A phenylalanine sits on a helix of the DUF1801 domain-containing protein from Aquimarina, amid a site rich in acidic and amide side chains. This protein is the target, and the binder is a nanobody modelled against that site. All structures and effects on binding here are computed, and none has been tested experimentally.

Target sequence: MNPVETYIFEQSENKQQILTFFHDLFVNQYGLTANIKWKIPTYYGKTWVTYLNPDKKKDGIHVCFVRGNELSEKHSILKAEGRKMVKSMYVDSLDKIPYEQFIDCIKEAITLDKTVKYKAPNSKK

Starting nanobody: QVQLQESGGGLVQPGGSLRLSCAASGFTDSIFLARWYRQAPGEEREFVAFIIIRSGTTNYADSVKGRFTISRDNGKNTLYLQMNSLKPEDTAVYFCVANARRYRPSWGQGTQVTVSS

Residues are numbered sequentially along each chain, not by an antibody scheme. The phenylalanine is the target's F21. Every change is made in the binder, on the running best, which begins as the starting nanobody.

## Design 1

Is the binder predicted to bind better with F32V, N99H and Y103L? Its F32, in CDR1, rests on the target's Q17, T20 and L94. In CDR3, N99 touches the target's T20, and Y103 its E5 and I8.

No, it is predicted to bind far worse. No reliable pose emerges, so there are no new contacts to read. Losing two aromatic rings may matter, but the three changes cannot be separated.

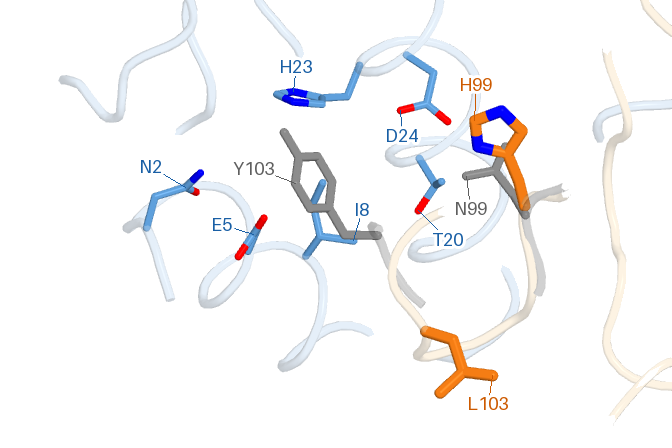
Y103L and N99H overlaid on the earlier pose near the target's E5, I8 and T20, with old side chains gray, new ones orange and target residues blue. The close-ups each come from a single predicted structure, whose polar contacts are dashed; a bond that most other predictions lack is treated as absent in the text.

## Design 2

Is the S55E, Y103I variant expected to hold on as well as before? The binder's S55, in CDR2, lies against the target's D95, and Y103 against its E5 and I8.

No, it is expected to hold on less well. I103 keeps both neighbors and adds the target's T20, while E55 brings a negative charge close to D95. Repulsion is a plausible cause, though it is not isolated.

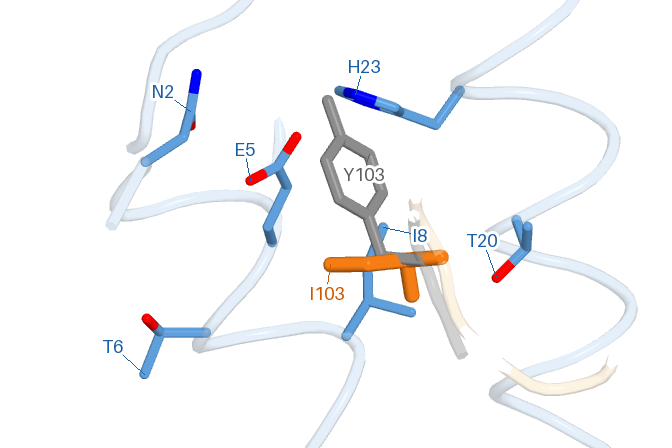
Y103I beside the target's E5, I8 and T20.

## Design 3

How should Y103K alone rank against the running best? It replaces the ring touching the target's E5 and I8 with a flexible, positive side chain.

Level with it, by prediction, so the change is not kept. K103 only grazes the target's F9 and Q16. The binder's R102 gains a hydrogen bond to the F9 backbone, and its N59 takes over from I52 and T57 against the target's Y99. The ring at 103 appears dispensable.

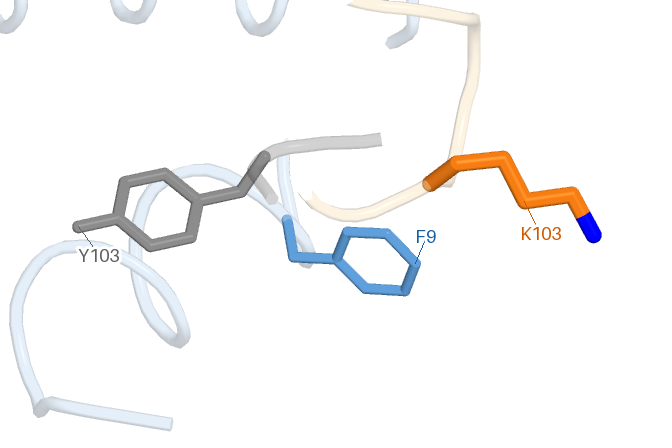
Y103K near the target's F9, with the old binder overlaid on the new pose.

## Design 4

Would swapping in F50L improve our hit? The binder's F50, in CDR2, presses against the target's F21.

No, it is a predicted setback. L50 scarcely reaches the target's F21 and Y99. Leucine is still hydrophobic, but probably lacks the reach and flat face that suit these rings.

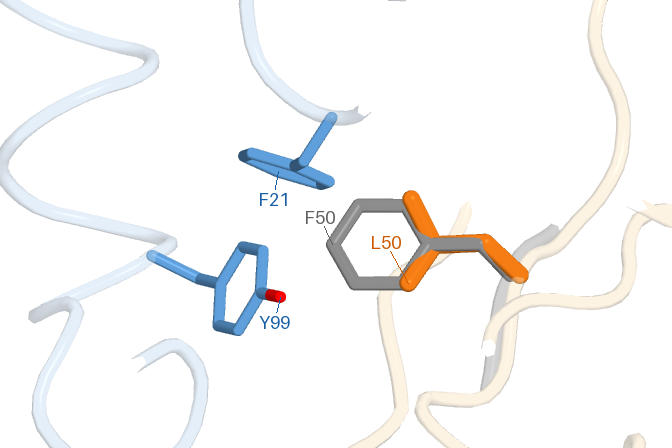
F50L with the target's F21 and Y99.

## Design 5

Are F50Y, Y103Q and R104P predicted to make the binder stickier? F50 meets the target's F21, Y103 its E5 and I8, and R104, also in CDR3, its M1.

Yes, stickier in the model, and this becomes the running best. The pose shifts: Y50 contacts both the target's F21 and Y99, and P104 settles on its F9, which Q103 just brushes. The binder's T57 gains a hydrogen bond to the target's D95, N59 reaches Y99, and K65 forms a salt bridge with E100. Meanwhile, binder I52 leaves F21 and Y99, and R54 loses its salt bridge to D95. Better packing on the target's rings may help, but no single change can take the credit.

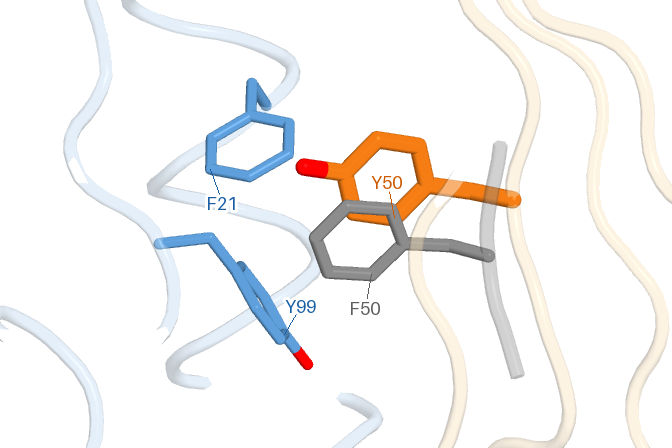
F50Y with the target's F21 and Y99.

## Design 6

Is computed binding better with F32S, Y50V and Q103L? F32 now lies on the target's Q17 and T20, Y50 spans its F21 and Y99, and Q103 skims its F9.

No, predicted binding is far worse, and the model finds no dependable pose. Shrinking two rings probably removes much of the packing surface, though each change's share is unknown.

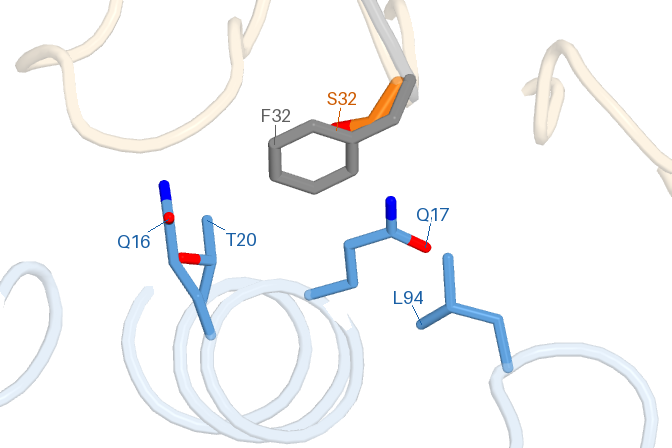
F32S overlaid on the earlier pose near the target's Q17, T20 and L94.

## Design 7

Is the L33N, N99H, Q103Y variant expected to keep its grip? L33, in CDR1, touches the target's F21. The binder's N99 contacts T20 and hydrogen-bonds to D24 on the target, while Q103 grazes F9.

No, its modelled grip is far weaker. N33 makes no lasting contact, H99 touches T20 and D24 without the hydrogen bond, and Y103 still only grazes F9. The binder's R35 gains contact with F21, and Y37 moves from the target's N28 to D24. Losing both a hydrophobic contact and a hydrogen bond could explain the drop.

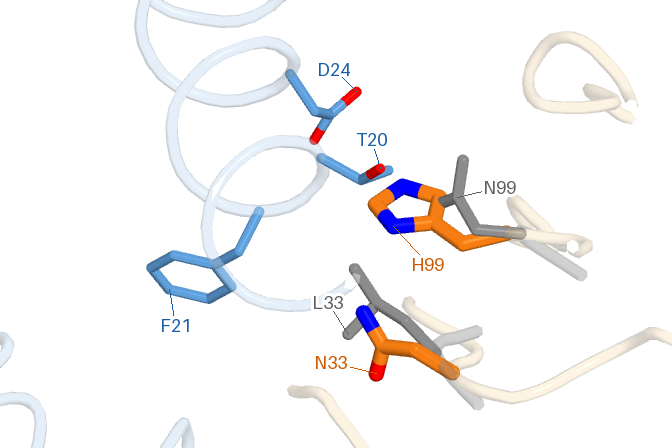
N99H and L33N near the target's T20, F21 and D24.

## Design 8

Where should I52K rank against the running best? I52, in CDR2, sits against the target's L94 and D95.

Far below it, by prediction, with no trustworthy pose. Although lysine might pair with D95, the result suggests that a compact hydrophobic side chain beside L94 matters more.

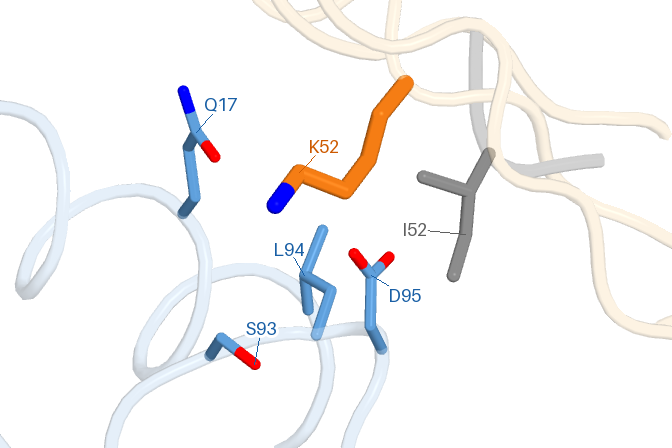
I52K near the target's L94 and D95.

## Design 9

Would taking T57S and R101L improve the hit? T57, in CDR2, hydrogen-bonds to the target's D95, and R101, in CDR3, lies along its E13.

Yes, a predicted improvement, and both changes carry forward. S57 keeps the hydrogen bond, and L101 covers the target's E13 and Q16. The binder's F32 regains L94, and the R102 backbone bonds to Q16. Leucine may fit the carbon stems of these polar side chains, though its effect is not separated from serine's.

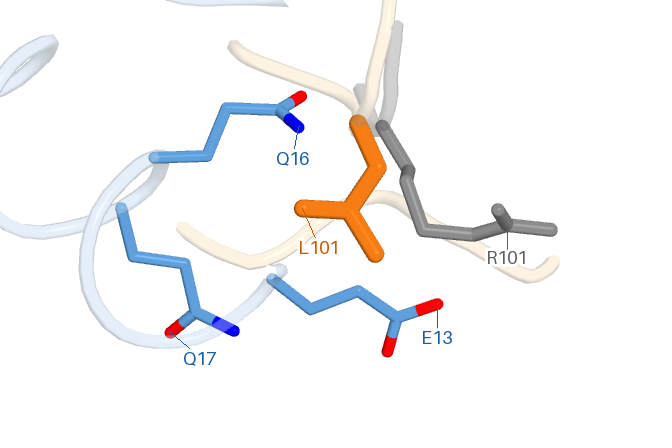
R101L beside the target's E13, Q16 and Q17.

## Design 10

Do R35Y and Q103M make the modelled binder stickier? R35, in CDR1, forms a salt bridge with the target's D24, and Q103 lightly touches its F9.

No, it is computed to be about equally sticky, and neither change is kept. Y35 hydrogen-bonds to D24, while M103 stays peripheral. A neutral donor seems able to stand in for the charge.

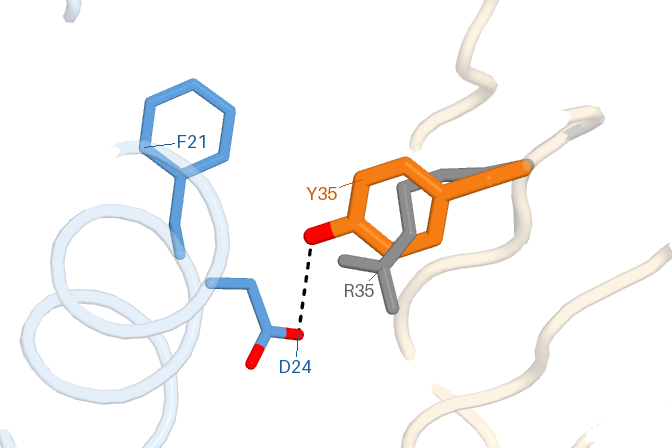
R35Y with the target's F21 and D24.

## Design 11

Is the binder expected to bind better with N59I? N59, in CDR2, rests against the target's Y99.

No, it is predicted to bind worse. I59 touches the same ring, so the contacts do not explain the loss.

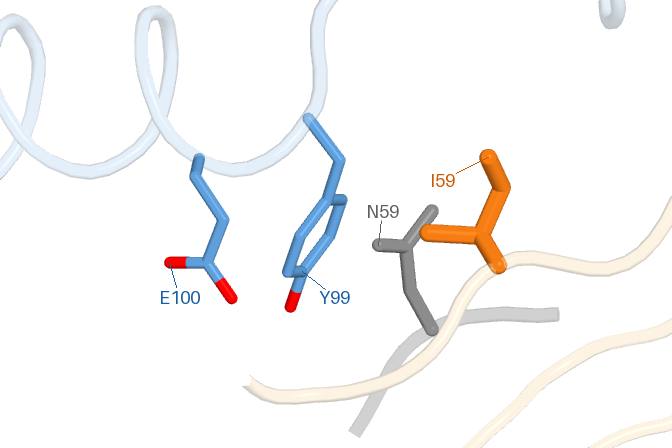
N59I near the target's Y99 and E100.

## Design 12

Is the R102P variant predicted to hold on as well? R102, in CDR3, hydrogen-bonds to the backbone of the target's F9, and uses its own backbone to bond to Q16.

No, its expected hold is far weaker. P102 touches F9 but makes neither bond. The binder's L101 gains the target's Q17, but P104 leaves F9 and S57 loses its bond to D95. Proline has no hydrogen to donate and restricts the backbone, which likely unsettles the loop.

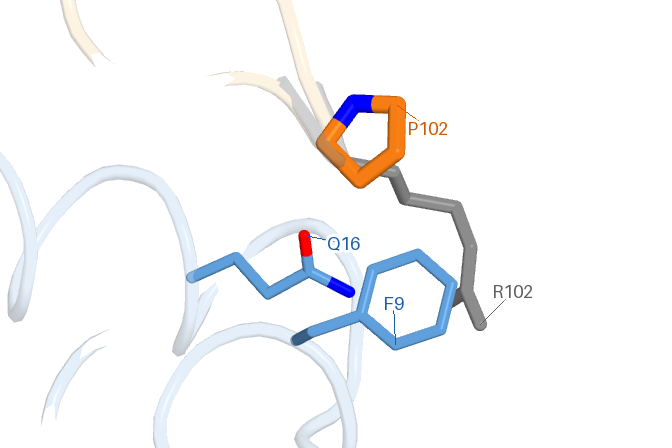
R102P with the target's F9 and Q16.

## Design 13

How should F32L rank against the running best? F32 covers the target's Q17, T20 and L94.

Far below it in predicted binding, with no convincing pose. This lone change suggests that hydrophobicity is not enough, and that the broad ring is needed. It also fits the earlier results with valine and serine here.

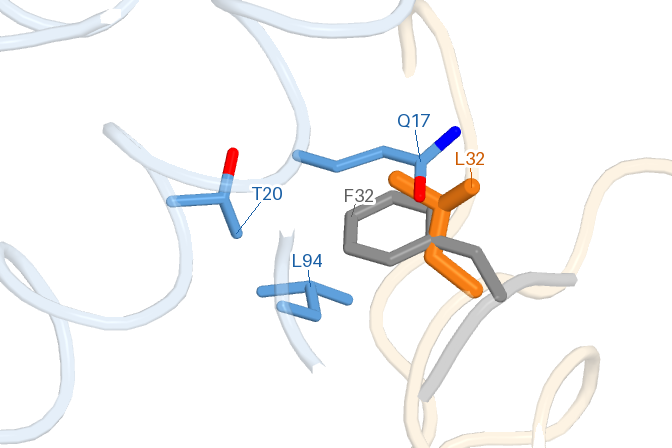
F32L overlaid on the earlier pose near the target's Q17, T20 and L94.

## Design 14

Would switching to S55E and P105I improve the hit? S55 now hydrogen-bonds to the target's D95, and P105, in CDR3, is at the fringe of its E5.

No, the model gives a setback. I105 only brushes the target's D24 and N28, while E55 replaces a hydrogen bond with neighboring negative charges. Both designs with S55E fare worse, which points to repulsion, although each has a second change.

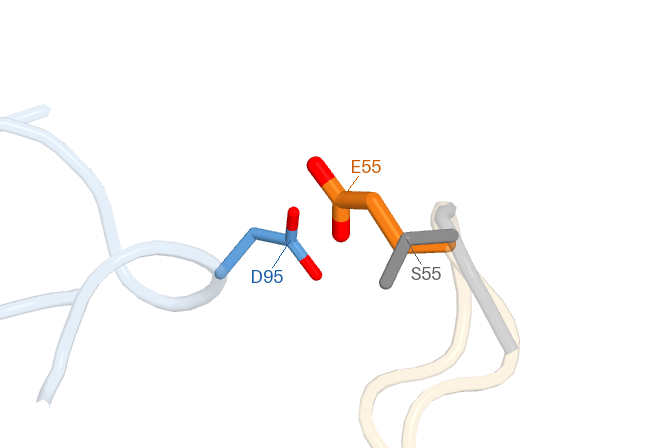
S55E beside the target's D95.

## Design 15

Are Y50D, S55Y and L101I expected to make the binder stickier? Y50 lies on the target's F21 and Y99, S55 bonds to its D95, and L101 covers its E13 and Q16.

No, it is predicted to be far less sticky. D50 hardly meets F21, Y55 touches D95 without bonding, and I101 trades Q16 for Q17. The binder's I52 and S57 also lose D95. A small acid replacing the ring at 50 is a likely contributor, given the result with F50L.

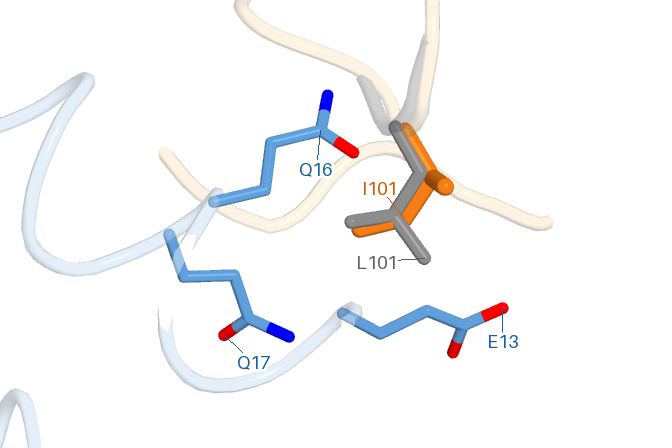
L101I beside the target's E13, Q16 and Q17.

## Design 16

Is modelled binding better with Q103S? Q103 makes only glancing contact with the target's F9.

No, predicted binding is about the same, and the running best stands. S103 is just as marginal, suggesting that this position contributes little in this pose.

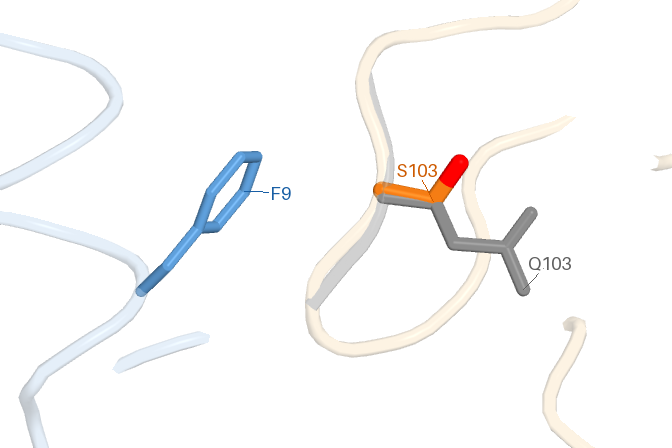
Q103S near the target's F9.

## Design 17

Is the L33Y variant expected to hold on as well as before? In the running best, L33 only just reaches the target's F21.

Yes, and even better by prediction, so it becomes the running best. Y33 lies against the target's F21 and D24 and hydrogen-bonds to D24. The binder's Y37 gains Q29, although I52 and S57 lose D95 and L101 loses Q16. Tyrosine likely suits this spot by offering a ring to the phenylalanine and a hydroxyl to the acid.

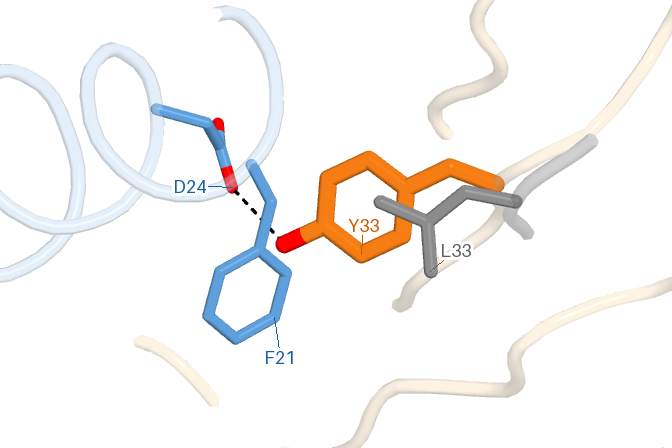
L33Y with the target's F21 and D24.

## Design 18

How should the N59W, R102Q variant rank against the running best? N59 touches the target's Y99. R102 hydrogen-bonds to the backbone of its F9 and Q11, and through its own backbone to Q16.

Below it, by prediction. W59 contacts Y99 and E100, and Q102 keeps the bonds to F9 and Q16 but not Q11. The binder's I52, S55 and L101 gain contacts, but F47 leaves Y99 and K65 loses its salt bridge to E100. Either tryptophan's bulk or glutamine's shorter reach could be responsible.

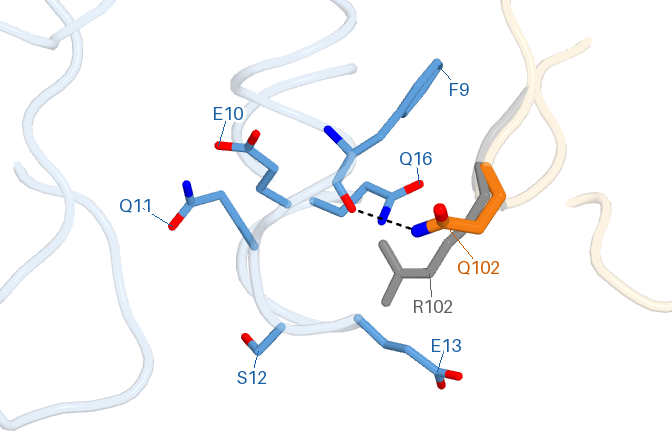
R102Q near the target's F9, Q11 and Q16.

## What the target wants

The best overall is design 17, which carries L33Y, F50Y, T57S, R101L, Y103Q and R104P. It has a well-defined modelled interface and is predicted to bind far better than the start.

Final nanobody: QVQLQESGGGLVQPGGSLRLSCAASGFTDSIFYARWYRQAPGEEREFVAYIIIRSGSTNYADSVKGRFTISRDNGKNTLYLQMNSLKPEDTAVYFCVANALRQPPSWGQGTQVTVSS

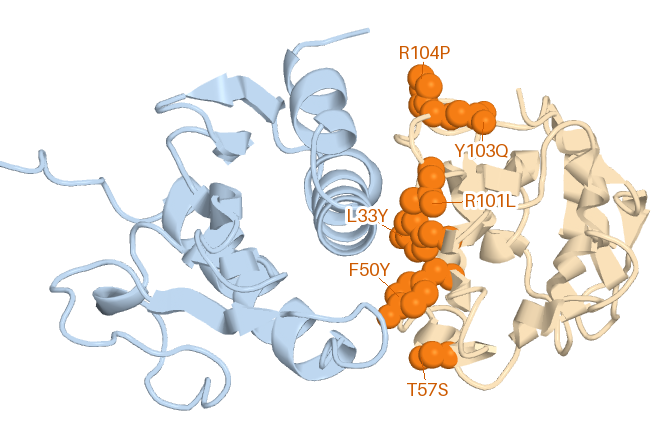
The final complex, with the target pale blue, the binder pale orange and side chains that differ from the start as orange spheres.

The predictions favor an aromatic core on the binder: F32 over the target's Q17, T20 and L94, Y33 against its F21 and D24, and Y50 across its F21 and Y99. They also favor hydrophobic I52 beside the target's L94, and R102 bonding to the backbone of its F9 and Q11. The binder's L101 and P104 add packing on the target's E13 and F9, though neither was tried alone.

Around this core, the models favor donors and positive charges facing the target's acids: R35 and Y37 at D24, S55 at D95, and K65 at E100. The binder's D62 pairs with the target's K107, and its position 103 tolerates several side chains.

The predictions argue against smaller, nonaromatic residues at binder positions 32 and 50, lysine at 52, isoleucine at 59 and proline at 102. Less certainly, since these come only with other changes, they also disfavor an acid at 55, tryptophan at 59 and histidine at 99.